# Mutating a two-helix minibinder against TsaE

The target is the bacterial tRNA threonylcarbamoyladenosine biosynthesis protein TsaE: MSTKKKLNLPQEFLTSSPEETYLLAKKFVRHFLAKREASAKKRGATLICLEGELGSGKTVFVQGLADGLGVKERILSPTFVIFKKFKLAGLKGTKKEKKGLVKWENFYHFDCYRINEPAELLALGFENIIVFPGNIVCLEWPQKIKKILSGEVFWLKFEIVGKNKRKIFFSKKFF

The starting design is a 64-residue minibinder: EELSYDEYFLLFFAALRLVKEEAKNEGLDEDSDEFDKRFAKLAKELEKELEKENRRRRRRRRRR

Predicted complex (target, then binder):
Amino acid sequence: MSTKKKLNLPQEFLTSSPEETYLLAKKFVRHFLAKREASAKKRGATLICLEGELGSGKTVFVQGLADGLGVKERILSPTFVIFKKFKLAGLKGTKKEKKGLVKWENFYHFDCYRINEPAELLALGFENIIVFPGNIVCLEWPQKIKKILSGEVFWLKFEIVGKNKRKIFFSKKFF
Amino acid sequence: EELSYDEYFLLFFAALRLVKEEAKNEGLDEDSDEFDKRFAKLAKELEKELEKENRRRRRRRRRR
């Protein structure tokens, strides 16, 4: 390998329990997203797409993300209503610690399982949601609405590899 | 400050794997403030080392 490969290869992470998946999500938002999004020029919402089979850990991951954002409400997949919105009070820290962190205003949790056409999501105001840098948006079953995604997206793929074992591939995609 | 987005992405996972291994060996709870403190410290150290290596690579390529 004389020519180096691009550094944007998917990052694979193995979890051995739902709690590990939960904590991985909490760490991802607190230690990567909150810092990286604050130091980068933002063009729109932070989008996190979760692809995987039923029971593969997607909703547990959302619960960990929400905990990391300080959401106190119970997180359940909003399959019938398509999405839920949660107002954020901001990340904890001293005034100095907070200066280097992103200030998200809202967390959205979408479940696109019942979506047949992307136009259904547009009718719910999806375009206005994803253009606002103050939003962090997590989408289950994102393959249903790929055609209306734009910009940089965190695309996570969940695989069941054992009874309590999951494999999660973290990648970035540009649409 | 000059790490690429992909370098930050890789660094996060590298640091997380290392601190998880330390936590296992010491019985440290992953959901503790001490875990997060160690993670933040290691991540900063790795960031500085990678930034230094990037500067060395640039200097060697310039042939000065």

The site on the target combines a helical face, running from Glu20 to Arg36, with strand residues such as Phe13, Phe154 and Phe170 and a loop containing Leu7 to Gln11. The binder lays its first helix across this partly aromatic surface, while its connecting loop and second helix meet the target's Lys26, Lys27 and His31.

All structures and binding effects here are inferred by computation, not observed. Each candidate is compared with the parent, the best design up to that point. Mutated positions always belong to the binder.

## The first helix and the polar rim

Candidate 1 has glutamine in place of Glu7, serine in place of Phe9 and isoleucine in place of Asp31. Glu7 grazes the target's Leu7, Phe9 nestles among its Gln11, Phe32, Phe154, Phe170 and Ser171, and Asp31 touches its Leu23 and forms a salt bridge with its Lys26. In comparison to the parent, this binder shows a large loss of predicted affinity. No reliable pose emerges. Removing both a buried ring and a charge pair is a plausible cause, though their effects cannot be separated.

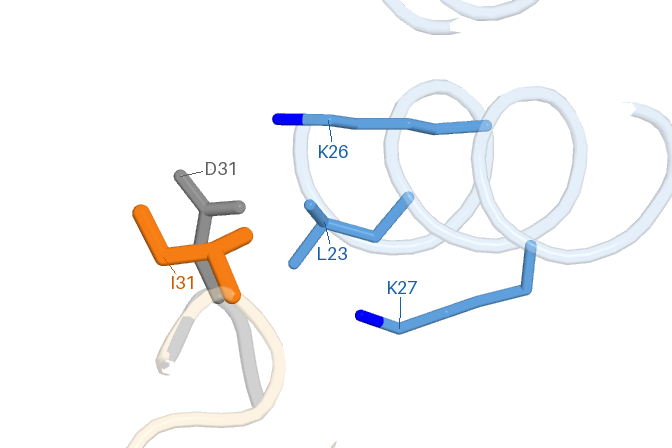
Isoleucine in place of Asp31, laid onto the parent's pose near the target's Leu23, Lys26 and Lys27, with the old side chain gray, the new one orange and target residues blue. Each close-up shows one of several predicted models, with close polar atoms joined by dashes; only those that persist from model to model count as bonds in the text.

Candidate 2 carries alanine in place of Arg17, phenylalanine in place of Lys20 and phenylalanine in place of Asp36. Arg17 hydrogen-bonds to the backbone of the target's Glu12, Lys20 pairs with its Glu20, and both lean on its Phe13. Asp36 bonds to the target's Lys27 and His31. Edited this way, the binder is expected to bind far less strongly. Its placement is uncertain, perhaps because none of the new side chains can replace those polar bonds.

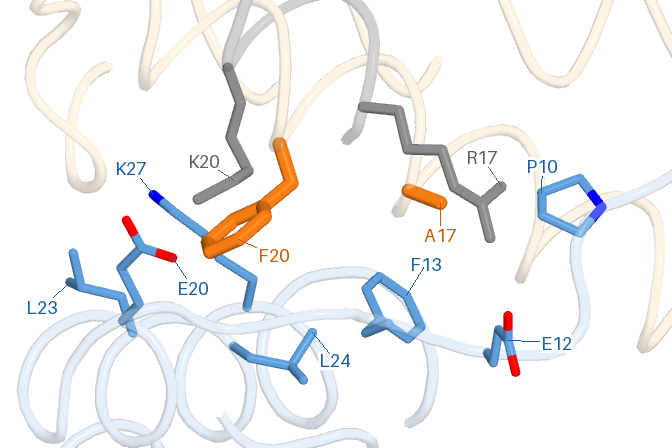
Phenylalanine in place of Lys20 and alanine in place of Arg17, with target residues including Glu12, Phe13 and Glu20.

For candidate 3, consider isoleucine in place of Phe9 alone, the ring that reaches the target's Phe32, Phe154 and Phe170. Relative to the parent, predicted affinity is lowered. Ile9 keeps only the target's Gln11 and Phe32, and the binder's Asp6 loses its salt bridge to the target's Lys172. A shorter, branched side chain apparently cannot fill this aromatic pocket.

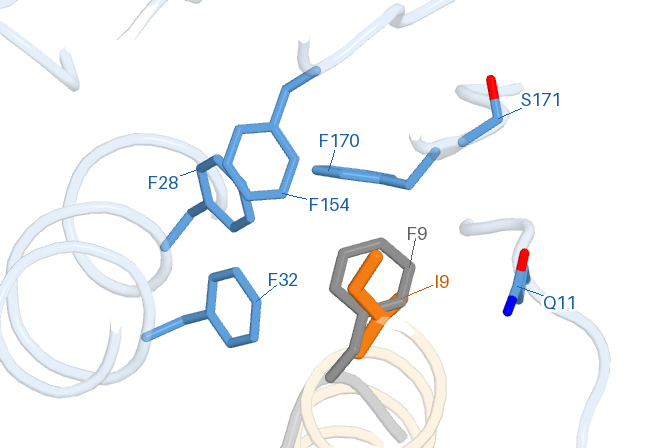
Isoleucine in place of Phe9, with target residues including Phe32, Phe154 and Phe170.

Candidate 4 puts leucine in place of Phe9, histidine in place of Leu16 and histidine in place of Phe39. Besides the pocket ring, this alters Leu16's packing against the target's Phe13 and Lys27, and Phe39's against its His31. The prediction: binding deteriorates sharply versus the parent. The complex has no dependable model. The result fits a need for a ring at position 9, but either histidine could also be responsible.

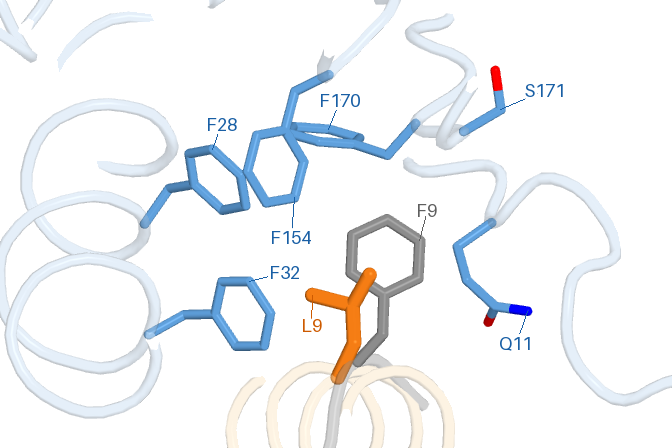
Leucine in place of Phe9, laid onto the parent's pose near the target's Phe32, Phe154 and Phe170.

Candidate 5 has tyrosine in place of Phe13, which rests against the target's Gln11, Phe13 and Phe170. Benchmarked against the parent, it ranks about equally for predicted binding. Tyr13 keeps the target's Phe13, meets its Leu9 and Pro10, and hydrogen-bonds to the backbone of its Glu12. The Phe170 contact goes, as does the binder's salt bridge from Asp6, so gains and losses may cancel.

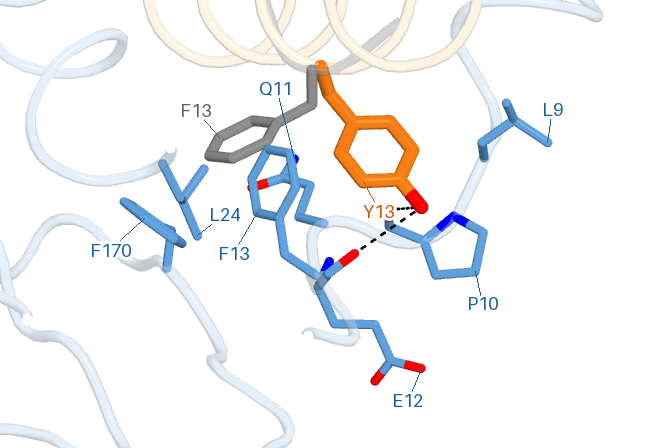
Tyrosine in place of Phe13, with target residues including Pro10, Glu12, Phe13 and Phe170.

Candidate 6 combines phenylalanine in place of Tyr5, lysine in place of Glu30 and isoleucine in place of Ala40. Tyr5 lies against the target's Phe32, Arg36, Phe154 and Lys172, and hydrogen-bonds to that arginine. Glu30 makes a backbone hydrogen bond with the target's Lys27, while Ala40 has no lasting contact. If you make these mutations, predicted binding goes down. No trustworthy pose is available to show why, although a new lysine near the target's own lysines could be repelled.

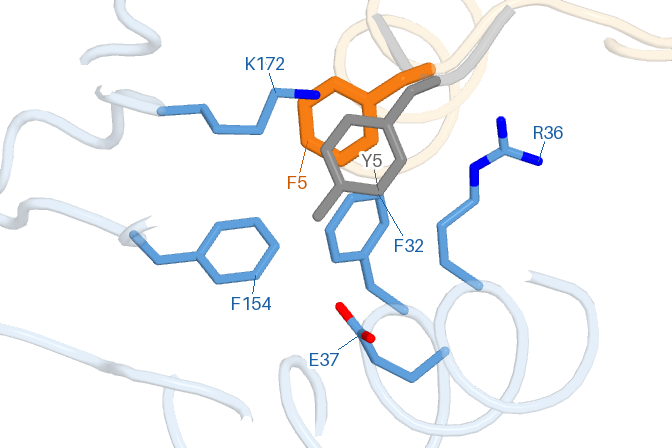
Phenylalanine in place of Tyr5, with target residues including Phe32, Arg36 and Lys172.

Candidate 7 has valine in place of Lys20, histidine in place of Asp36 and asparagine in place of Phe39. The original residues supply salt bridges to the target's Glu20 and Lys27 and packing around its His31. Compared with the parent, the binder shows a severe loss of computed affinity. Its pose is unresolved. As in candidate 2, both charge pairs disappear together, suggesting that the polar rim matters without singling out a residue.

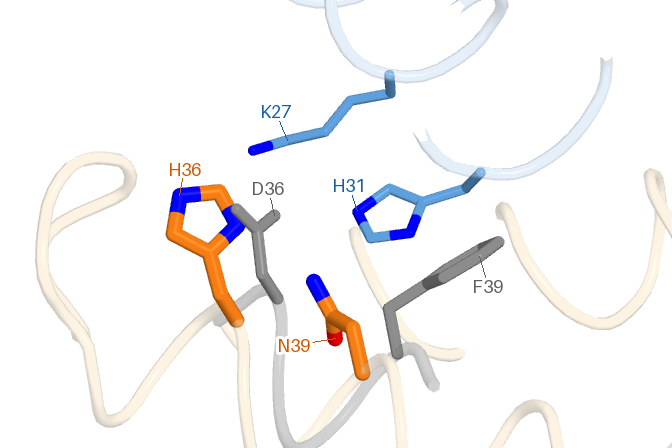
Histidine in place of Asp36 and asparagine in place of Phe39, laid onto the parent's pose beside the target's Lys27 and His31.

## The second helix and the edges of the site

Candidate 8 has methionine in place of Glu49, a second-helix residue with no persistent target contact. With this mutation, the binder is predicted to bind more strongly. Met49 makes no regular contact either, so the interface does not explain the gain. This candidate becomes the parent.

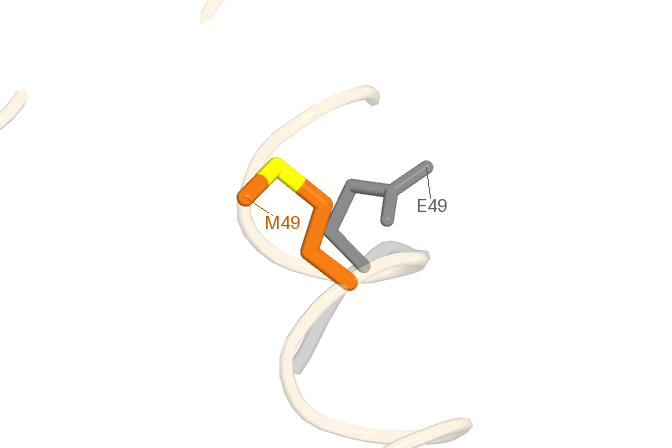
Methionine in place of Glu49, with no target residue near enough to draw.

For candidate 9, consider lysine in place of Arg17, which touches the target's Phe13 and bonds to the backbone of its Glu12. Predicted affinity is neither appreciably raised nor lowered. Lys17 reproduces both interactions, so a long side chain tipped with a hydrogen-bond donor seems sufficient. The parent keeps its arginine.

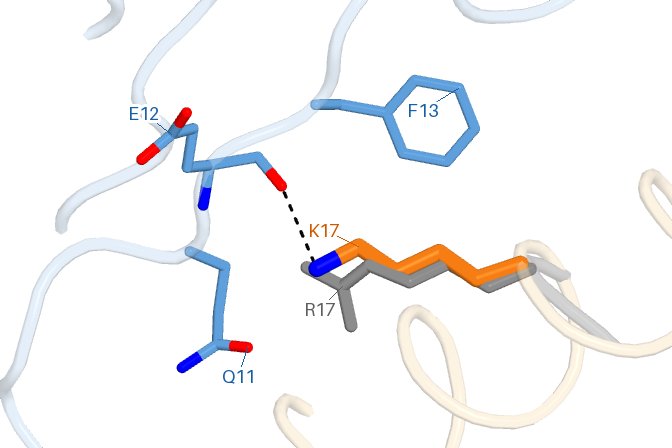
Lysine in place of Arg17, with the target's Gln11, Glu12 and Phe13.

Candidate 10 puts methionine in place of Tyr5. In the current parent, the tyrosine contacts the target's Phe32, Arg36, Phe154 and Lys172 and hydrogen-bonds to its Glu37. The prediction: binding improves over the parent. Met5 retains just the target's Phe32 and Arg36, but the binder's Phe9 now reaches the target's Lys172, and the binder's Glu47 forms a salt bridge with the target's Lys35. A flexible hydrophobic chain may let its neighbors settle better. Met5 is carried forward with Met49.

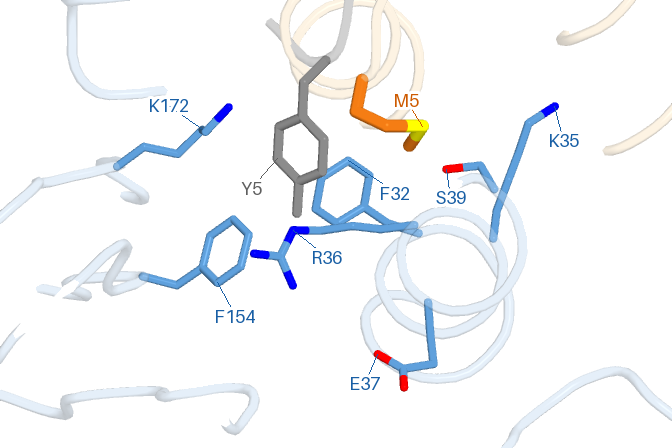
Methionine in place of Tyr5, with target residues including Phe32, Arg36, Glu37 and Lys172.

Candidate 11 has glycine in place of Leu10, which sits against the target's Leu7 and Gln11. Set against the parent, it ranks about level for modelled binding. The pose shifts, and Gly10 only brushes the target's Leu9 and Pro10. The binder's Glu7 picks up the target's Leu9 and its Tyr8 the target's Arg36, while its Asp6 loses a salt bridge. The rearrangement seems to offset the missing side chain, and the parent is unchanged.

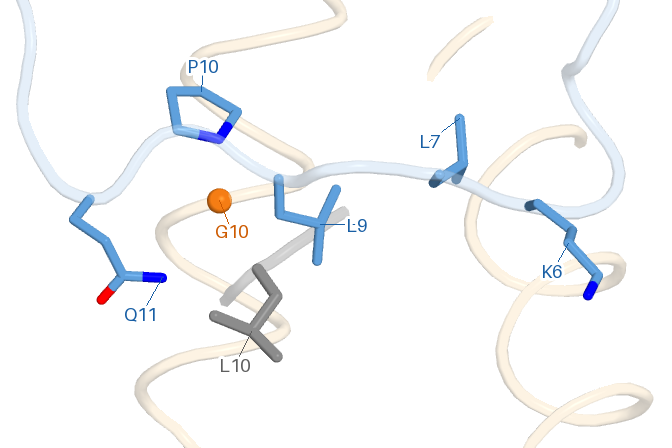
Glycine in place of Leu10, with target residues including Leu7, Leu9, Pro10 and Gln11.

Candidate 12 has glutamine in place of Asp31, the loop residue touching the target's Leu23 and paired with its Lys26. If you make this mutation, predicted binding drops. Gln31 still touches the leucine, but the salt bridge is gone, and the binder's Asp36 loses its hydrogen bond to the target's His31. The negative charge probably helps anchor this edge, which also fits candidate 1.

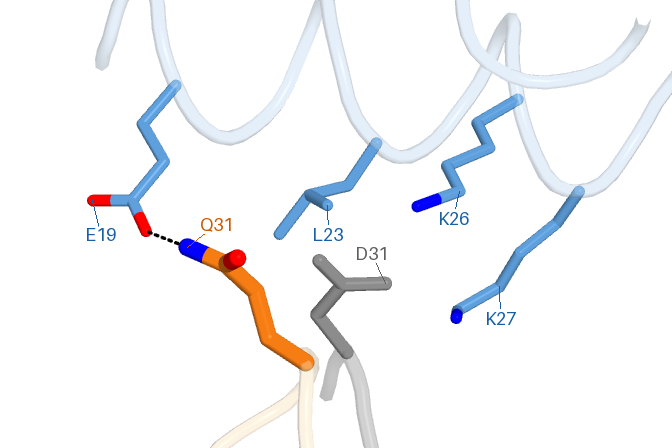
Glutamine in place of Asp31, with target residues including Leu23, Lys26 and Lys27.

## The hydrophobic face and its flanks

Candidate 13 has leucine in place of Phe13, whose ring now contacts the target's Gln11, Phe13, Phe28 and Phe170. In comparison to the parent, the binder shows a loss of predicted affinity. Leu13 reaches only the target's Gln11, and the binder's Phe9 slips off the target's Phe154. With these neighbors and in this pose, leucine appears too small to span the gap.

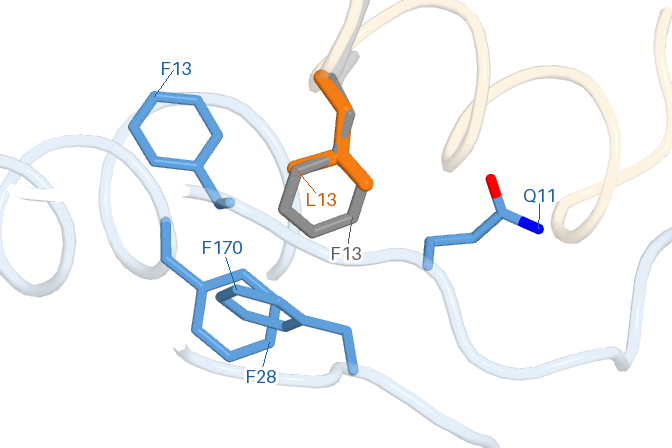
Leucine in place of Phe13, with the target's Gln11, Phe13, Phe28 and Phe170.

Candidate 14 has glutamine in place of Glu53, which makes no sustained contact from the second helix. So edited, the binder is expected to bind about as strongly as the parent. Gln53 also stays clear of the target, so the charge seems to matter little here. The mutation is not kept.

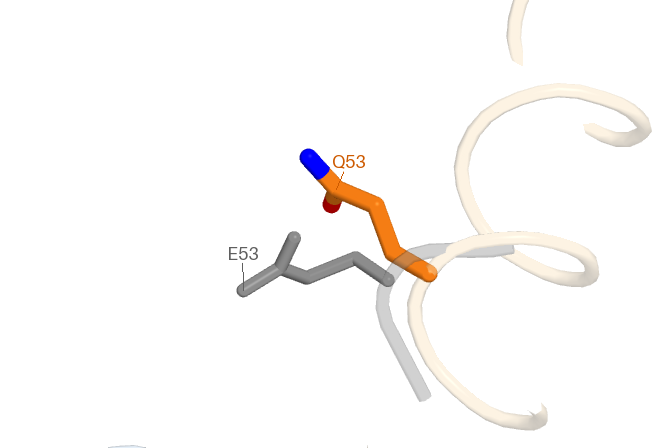
Glutamine in place of Glu53, with no target residue within drawing range.

For candidate 15, consider alanine in place of Met5, which lies against the target's Phe32 and Arg36. Relative to the parent, computed affinity is lowered. Ala5 loses both contacts and merely skims the target's Lys172. Position 5 seems to need enough length to reach the target's Phe32, as both tyrosine and methionine do.

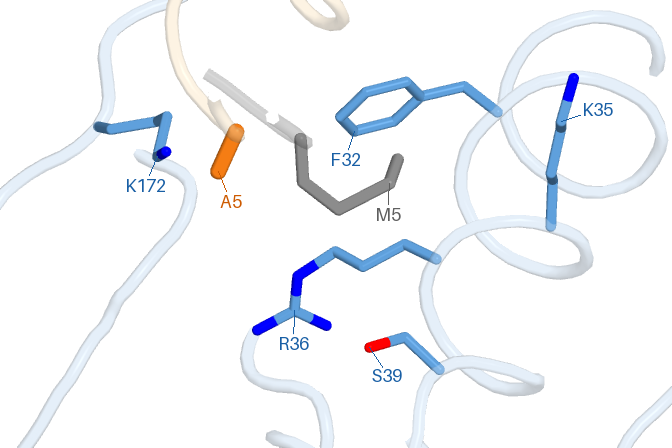
Alanine in place of Met5, with target residues including Phe32, Arg36 and Lys172.

Candidate 16 combines glycine in place of Leu10, leucine in place of Phe13 and phenylalanine in place of Leu16. In the parent, Leu10 meets the target's Leu7 and Gln11, Phe13 its aromatic cluster, and Leu16 its Phe13 and Lys27. The prediction: binding improves over the parent. The pose shifts, and Phe16 spreads across the target's Phe13, Glu20, Leu23, Leu24 and Lys27. Leu13 now contacts the target's Pro10 through Phe13 as well as its Phe170, while Gly10 hardly touches the loop.

Alone, Gly10 is neutral and Leu13 unfavorable in the predictions, and Phe16 has not been tried separately, so the credit belongs to the combination. Trimming positions 10 and 13 may let the helix reseat while the new ring fills space farther along. All three mutations pass into the parent.

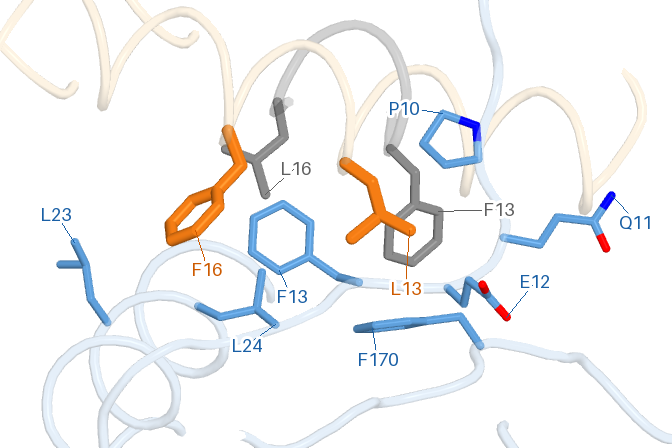
Leucine in place of Phe13 and phenylalanine in place of Leu16, with target residues including Phe13, Leu23, Leu24 and Phe170.

Candidate 17 has lysine in place of Gly10, asparagine in place of Phe39 and methionine in place of Leu46. Gly10 grazes the target's Leu9 and Pro10, Phe39 lies against its Lys27 and His31, and Leu46 brushes its Leu7. Benchmarked against the parent, this variant ranks far lower for predicted binding. It yields no credible pose. Lysine may crowd the target's loop and asparagine may give up useful packing, but neither effect is isolated.

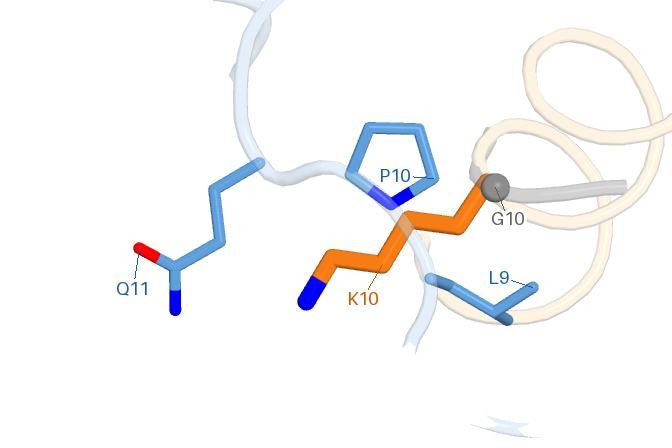
Lysine in place of Gly10, with the target's Leu9, Pro10 and Gln11.

## The assembled interface

The best design overall is candidate 16: EELSMDEYFGLFLAAFRLVKEEAKNEGLDEDSDEFDKRFAKLAKELEKMLEKENRRRRRRRRRR

It differs from the start at Met5, Gly10, Leu13, Phe16 and Met49. It is predicted to bind far better than the starting design, and its interface is modelled with confidence.

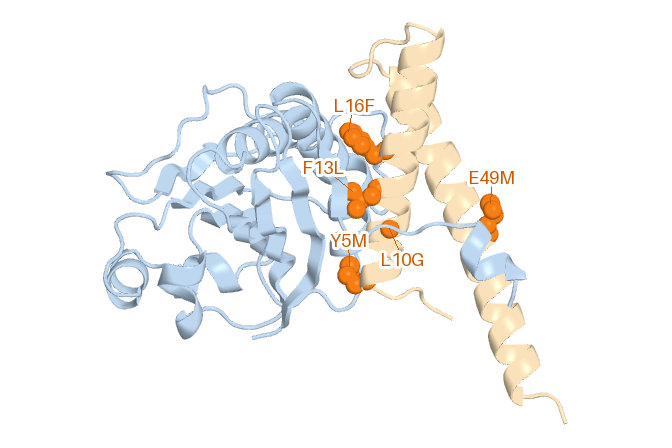
The whole final complex, with the target pale blue, the binder pale orange and the side chains that differ from the start as orange spheres.

The predictions favor a hydrophobic stripe along the binder's first helix. Position 9 prefers phenylalanine in the pocket lined by the target's Phe32, Phe154 and Phe170, and position 5 suits a long, flexible methionine. The binder's Phe12, never mutated, covers the target's Leu24, Phe28 and Phe32. Positions 10, 13 and 16 are best chosen together: glycine, leucine and phenylalanine are favored as a set, whereas position 13 does better with a ring when leucines flank it at 10 and 16.

Around that stripe, the models favor complementary polar groups: aspartate at 31 for the target's Lys26, and arginine or lysine at 17. Lys20, Asp36 and Phe39 on the binder look worth keeping, though they were changed only in combinations. Methionine at 49 is favored for reasons the contacts do not reveal. The predictions argue against shrinking position 9, cutting position 5 to alanine, neutralizing Asp31 or stripping several rim interactions at once.